An antibody Fv against the BAZ1A bromodomain

This site on the bromodomain of BAZ1A (UniProt Q9NRL2) posed a problem of mixed chemistry. A binder had to cover a tryptophan flanked by aspartates, satisfy the hydrogen bonds of a polar loop, and meet a helix carrying both acidic and basic side chains.

Target sequence: GGVHELSAFEQLVVELVRHDDSWPFLKLVSKIQVPDYYDIIKKPIALNIIREKVNKCEYKLASEFIDDIELMFSNCFEYNPRNTSEAKAGTRLQAFFHIQAQKL

Starting Fv: VH: QVQLQESGPGLVKPSQTLSLTCTVSGYSISSGYYWHWIRQHPGKGLEWIGSIHRSGDTDYNPSLKSLVTISADTSKNQFSLKLSSVTAADTAVYYCARTDYYWGSHRYGMDVWGQGTTVTVSS VL: DIQMTQSPSSVSASVGDRVTITCKASQSISSYVAWYQQKPGKAPEPLIYDASSLESGVPSRFSGSGSGTDFTLTISSLQPEDFATYYCQQFWSTPYTFGQGTKLEIK

Backbone model:
Amino acid sequence: GGVHELSAFEQLVVELVRHDDSWPFLKLVSKIQVPDYYDIIKKPIALNIIREKVNKCEYKLASEFIDDIELMFSNCFEYNPRNTSEAKAGTRLQAFFHIQAQKL
Amino acid sequence: QVQLQESGPGLVKPSQTLSLTCTVSGYSISSGYYWHWIRQHPGKGLEWIGSIHRSGDTDYNPSLKSLVTISADTSKNQFSLKLSSVTAADTAVYYCARTDYYWGSHRYGMDVWGQGTTVTVSS
Amino acid sequence: DIQMTQSPSSVSASVGDRVTITCKASQSISSYVAWYQQKPGKAPEPLIYDASSLESGVPSRFSGSGSGTDFTLTISSLQPEDFATYYCQQFWSTPYTFGQGTKLEIK
Repeated sequence: GGVHELSAFEQLVVELVRHDDSWPFLKLVSKIQVPDYYDIIKKPIALNIIREKVNKCEYKLASEFIDDIELMFSNCFEYNPRNTSEAKAGTRLQAFFHIQAQKL
Repeated sequence: QVQLQESGPGLVKPSQTLSLTCTVSGYSISSGYYWHWIRQHPGKGLEWIGSIHRSGDTDYNPSLKSLVTISADTSKNQFSLKLSSVTAADTAVYYCARTDYYWGSHRYGMDVWGQGTTVTVSS
Repeated sequence: DIQMTQSPSSVSASVGDRVTITCKASQSISSYVAWYQQKPGKAPEPLIYDASSLESGVPSRFSGSGSGTDFTLTISSLQPEDFATYYCQQFWSTPYTFGQGTKLEIK
């Protein structure tokens, strides 16, 4: 992407961060608080990391940006059973993301 | 400044439907994150009944076997509990409670509670 | 379902004592624990969220700690108004279960 595409990625990430279901995704999961997380999740990612990649122009295609956000949700659902607070938040935020991503 | 108040009948006959309403003042229910019903059996601990998310999604305690319905009416700033086919085991003090979203924080817990309403299920 | 087991079930203590109440989860739940105080005839009142963060207006003599399965509520110097029943609750997964309670009584 060009400048307009980078602005759209930044706007979408900002909207995700402002959503009240973003709390599980703001930063990487703490190994101290969740010791087994990194034994299970091989490609950890979070919104702060995605935002940094947008700021550094590391996404060349919209599909790369979308892939990182979908990886974030996939990690959540792989680690967390459906009835967990984190999976419930992830389900709602992903639905919001799909609506917002139509604007890309 | 936010207040929650439970209301409903104090006495319900077995097999009937228990209906309770939580009236919220000083705060819009559409601004909250989750709205909960909890009960406390005589001389015992607390039991989470269920919750309704601001989106309308509901979660219920599986022990209540689909006997529970929680709903919200934003125009009246109220949310409600219906528990069908009650028995003496449903005698308890019923509380409503809020989980609020605190900007920039992952806050969990029920930060505001109603005063509770006693419901007796008896012939 | 996640079981929350509190210890002790009751404790008898004097004003000024240090009291520790524990809550053990039947599985790892990160820091997704809240603590409540309940006085007779009253609704529970929030004390601690996210295992260790004080709710607004809660005196600094209350503290919470723990992560994973083992959680503690500590009252560093008991006051007369602290004699109550204390509950933990987990928010990791539904049903959002409570501990059975710990009754703190005056000696």

Every structure and binding effect described here was predicted by computation, not measured. Numbering is sequential along each chain, rather than by an antibody scheme. Binder residues are marked VH or VL, and unmarked ones belong to the target.

In the starting model, VH Y33 hydrogen-bonded to D21 and W23, while VH R54 and VH D59 formed salt bridges with D20 and K88, respectively. VL CDR3 ran along N83, T84 and S85. Each variant was built on, and compared with, the best design up to that point, called the reference.

1. The predicted effect of VH G104S with VL W92Y was slightly weaker binding. VH 104 made no lasting contact as either glycine or serine. The tyrosine at VL 92 kept the packing against T84 and the backbone hydrogen bond to S85, but no longer reached Y79 as the larger indole had. VL Y32 also came away from W23. Lost aromatic packing may explain the dip, and neither swap was kept.

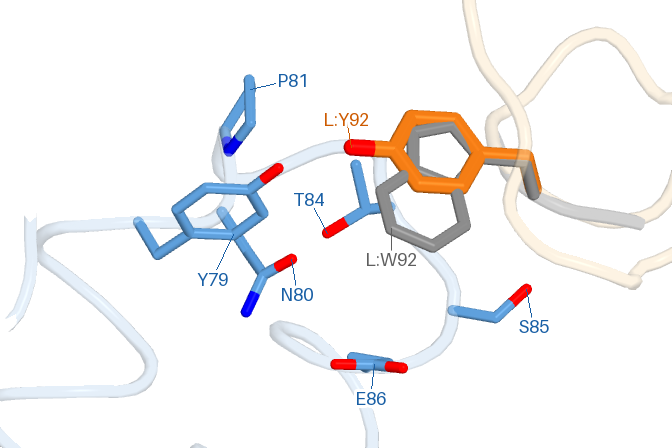
VL W92Y beside Y79, T84 and S85, with the old side chain gray, the new one orange and target residues blue. Here and below, any dashes link polar atoms that lie close in one sampled model; the discussion ignores those that don't recur across predictions.

2. After VH H53Y with VL W92Y, the modelled interface was plausibly far less stable. The histidine had lain against R92 and hydrogen-bonded to it, and a longer tyrosine may not have fitted there. The variant could not be placed reliably on the target, so that remained a guess, and the pair was dropped.

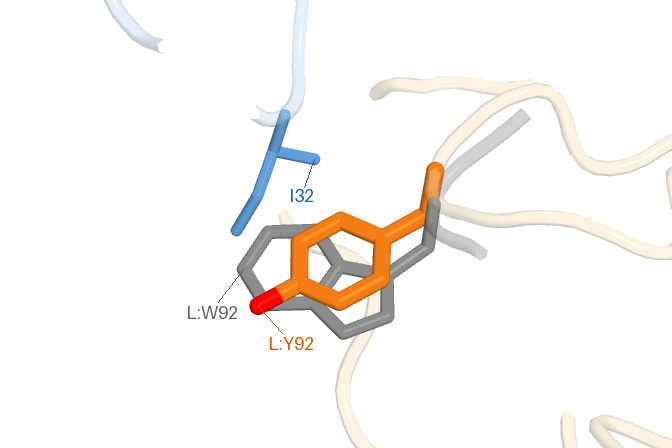
VL W92Y with target I32, the old binder superposed on the new pose.

3. VL S31Y with VL W92Y was expected to weaken binding. Tyrosine at VL 31 packed against Q33, which serine had only grazed, while VL 92 again lost Y79. The added contact apparently did not compensate, and the starting design remained the reference.

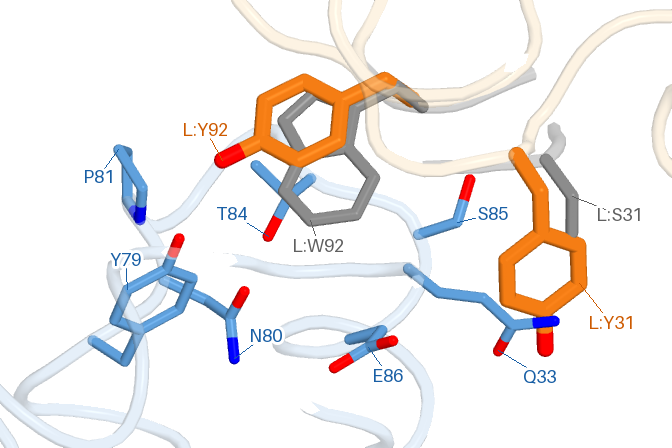
VL S31Y and VL W92Y with Q33, Y79, T84 and S85.

4. VH H106M, VH Y108F, VL S31T and VL W92Y together made the Fv a more potent binder in the prediction. Both new VH side chains still lay against W23, and being less polar they may have suited its indole better. VL T31 only brushed Q33, VL Y92 again lacked Y79, and VH D57 gained a salt bridge to R92. No single swap could be credited, and all four entered the reference.

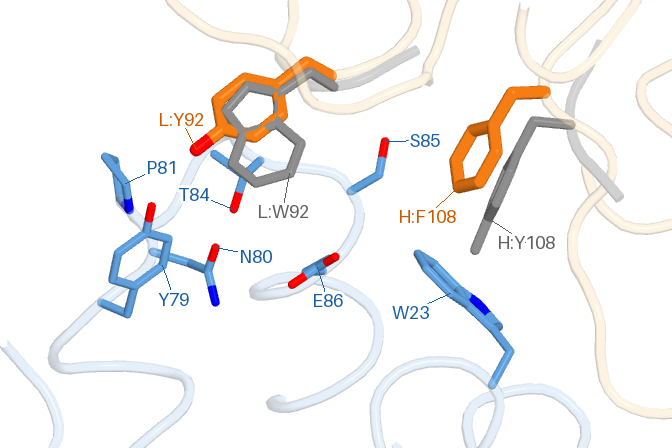
VH Y108F and VL W92Y with W23, Y79, T84 and S85.

5. VH Y101F, VH Y102E, VH M106F and VL F91W on the binder: predicted binding slightly up against the reference. The swapped positions kept their roles, with VH 101 against D20, VH 106 against W23, VL 91 bonded through its backbone to S85, and VH 102 lacking a steady partner. VH Y33 stopped packing against D20, but the unchanged VH W103 settled onto V17 and L26 and hydrogen-bonded to the V17 backbone. That new foothold may account for the gain, and the set was carried forward.

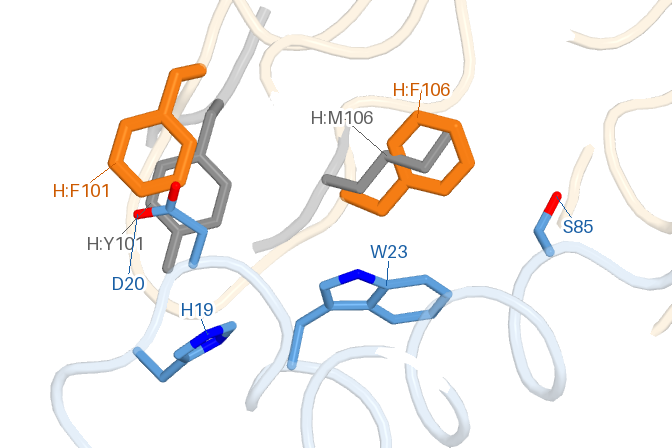
VH Y101F and VH M106F with H19, D20, W23 and S85.

6. When VL Y32T and VL Y92T were applied, contact with the target was predicted to weaken sharply. VL Y32 had packed against E86 and hydrogen-bonded to it, and VL Y92 had covered T84. Threonine was probably too short to stand in for these rings, although no trustworthy pose emerged to confirm it. Both tyrosines stayed.

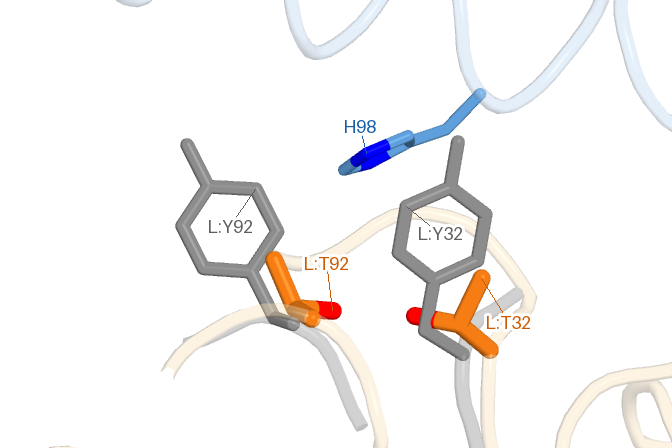
VL Y32T and VL Y92T with target H98, the old binder superposed on the new pose.

7. The computed effect of VH S105T, VL S30R and VL E55Q was slightly stronger binding. Where serine at VL 30 had skimmed Q33 and V34, arginine packed against V34 and formed a salt bridge with E86. VH 105 still hardly met W23, and VL 55 had no steady contact. Elsewhere, VH Y34 gained a hydrogen bond to R92 and VL T31 lost packing with Q33. The charge pair was the most visible explanation, though never tested alone, and all three swaps were kept.

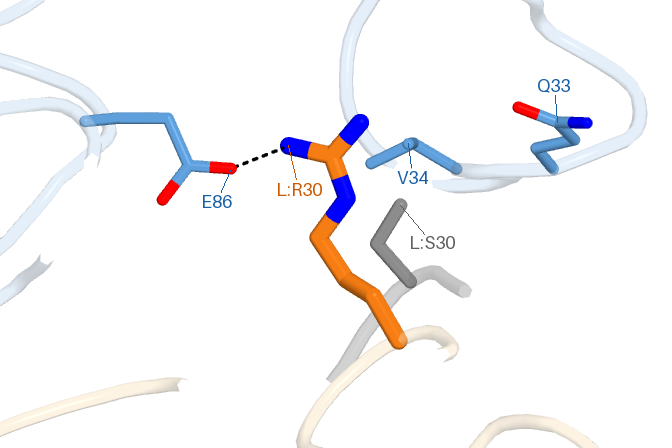
VL S30R with Q33, V34 and E86.

8. After VL S93Y alone, the modelled interface was plausibly less stable. Tyrosine touched N83 and T84 as serine had, but the backbones of VL W91 and VL Y92 lost their hydrogen bonds to S85, and VH Y34 lost its bond to R92. The bulky ring probably displaced the loop, and serine was retained.

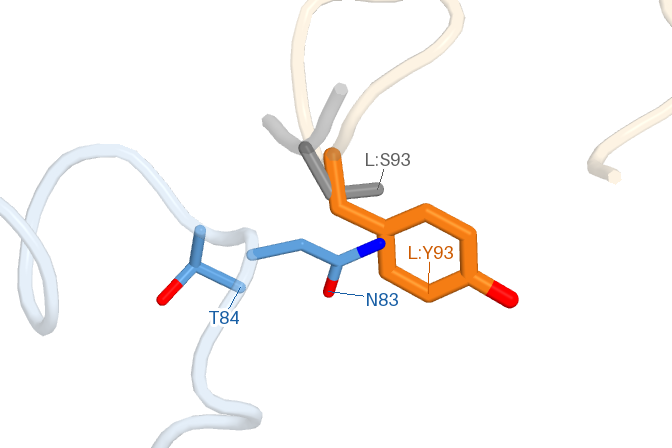
VL S93Y with N83 and T84.

9. VH F101Y, a return to the original residue, was expected to weaken binding slightly. Either ring rested on D20, but VH R54 stopped packing there, and R92 lost its hydrogen bond with VH Y34 and its salt bridge with VH D57. How one hydroxyl would cause this was unclear. The reference stood.

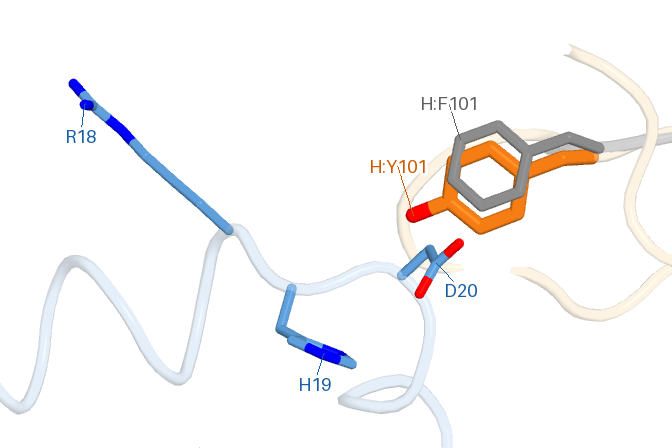
VH F101Y with R18, H19 and D20.

10. VH F101Y paired with VH M110L gave a slightly more potent binder than the reference, as modelled. VH 101 stayed on D20, VH 110 had no steady contact before or after, and VH F108 replaced VH F106 against S85. Since the tyrosine alone had been slightly unfavorable, the leucine appeared responsible, perhaps by adjusting the base of VH CDR3. Both swaps were adopted.

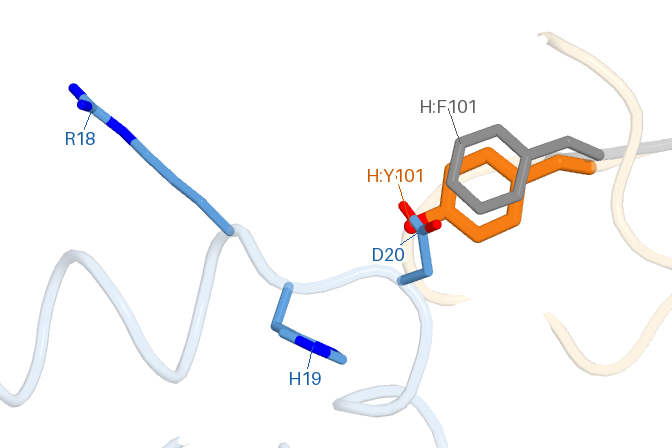
VH F101Y in this variant, with R18, H19 and D20.

11. VL S93A on the binder: computed binding about level with the reference. Alanine preserved the packing against N83 and T84, suggesting that small size mattered more here than the hydroxyl. The swap was not taken up.

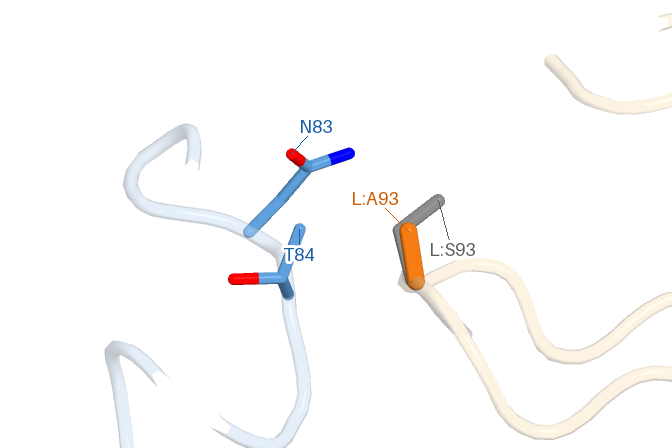
VL S93A with N83 and T84.

12. When VH T105S, VH L110F and VL S93A were applied, contact with the target was predicted to weaken. Alanine again kept its partners, VH 105 lost its faint touch on W23, and VH 110 still had no steady contact. VH W103 let go of V17 and L26, which new packing of VH Y33 on D20 and VL T31 on Q33 seemingly could not offset. Because the alanine alone had been neutral, suspicion fell on the VH swaps, which may have reshaped their loop. None was kept.

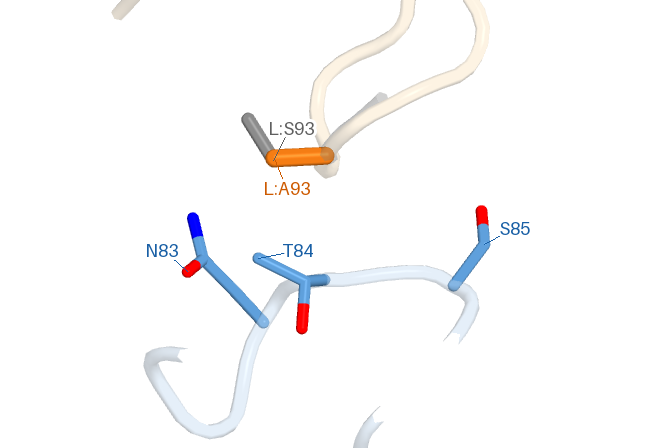
VL S93A with N83, T84 and S85.

13. The predicted effect of VH R54N, VL S93T and VL T94N was much weaker binding. Neutral asparagine could not reproduce the salt bridge from VH R54 to D20, and the VL swaps altered the stretch that had held N83, T84 and K88. Without a dependable pose the damage could not be apportioned, and the variant was set aside.

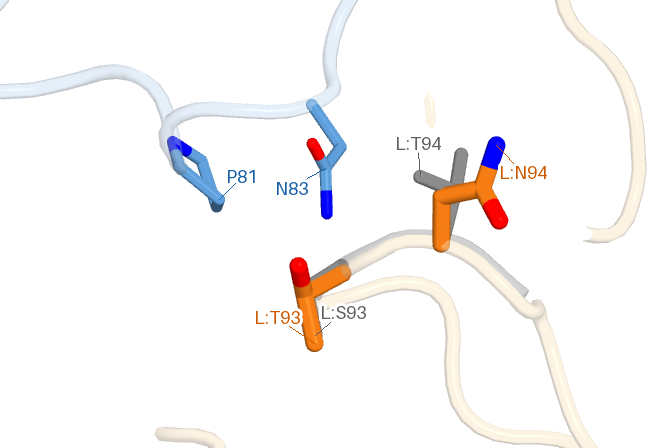
VL S93T and VL T94N with P81 and N83, the old binder superposed on the new pose.

14. After VH F108N, the modelled interface was plausibly about as stable as before. Asparagine gave up the ring's contacts with W23 and S85, but VH F106, already on W23, picked up S85 and may have compensated. The reference kept phenylalanine.

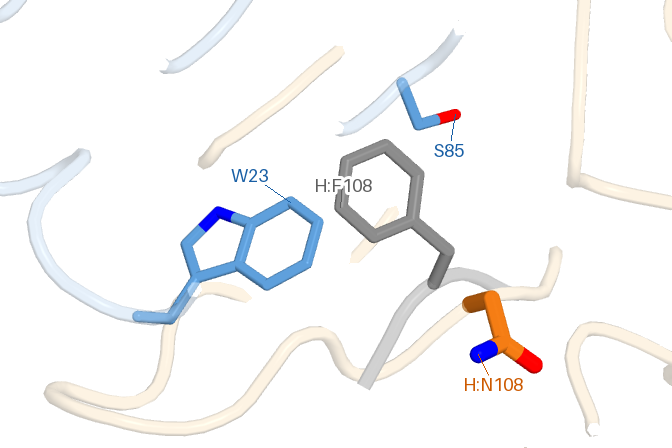
VH F108N with W23 and S85.

The best design overall was variant 10, which accumulated the swaps of variants 4, 5, 7 and 10. Its interface was modelled with confidence, and it was predicted to bind far better than the starting Fv.

Final Fv: VH: QVQLQESGPGLVKPSQTLSLTCTVSGYSISSGYYWHWIRQHPGKGLEWIGSIHRSGDTDYNPSLKSLVTISADTSKNQFSLKLSSVTAADTAVYYCARTDYEWGTFRFGLDVWGQGTTVTVSS VL: DIQMTQSPSSVSASVGDRVTITCKASQSIRTYVAWYQQKPGKAPEPLIYDASSLQSGVPSRFSGSGSGTDFTLTISSLQPEDFATYYCQQWYSTPYTFGQGTKLEIK

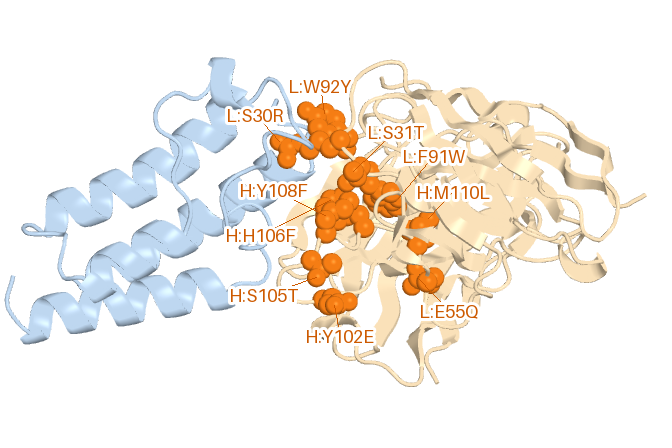
The whole final complex, with the target pale blue, the binder pale orange and side chains that differ from the start as orange spheres.

Taken together, the predictions favored nonpolar cover for W23, supplied by VH F106 and a replaceable VH F108, with VH W103 seated on V17 and L26. Behind that loop, they preferred leucine at VH 110. They also favored complementary charges (VH R54 for D20, VH D59 for K88, VL R30 for E86), supported by hydrogen-bonding rings: VH Y33 on D21 and W23, VH Y34 and VH H53 on R92, and VL Y32 on E86. VL CDR3 did best with its backbone bonded to N83 and S85, an aromatic at VL 92 and a small residue at VL 93. The models argued against bulk at VL 93, and most strongly against the combinations that replaced VH H53, VH R54 or the tyrosines at VL 32 and VL 92.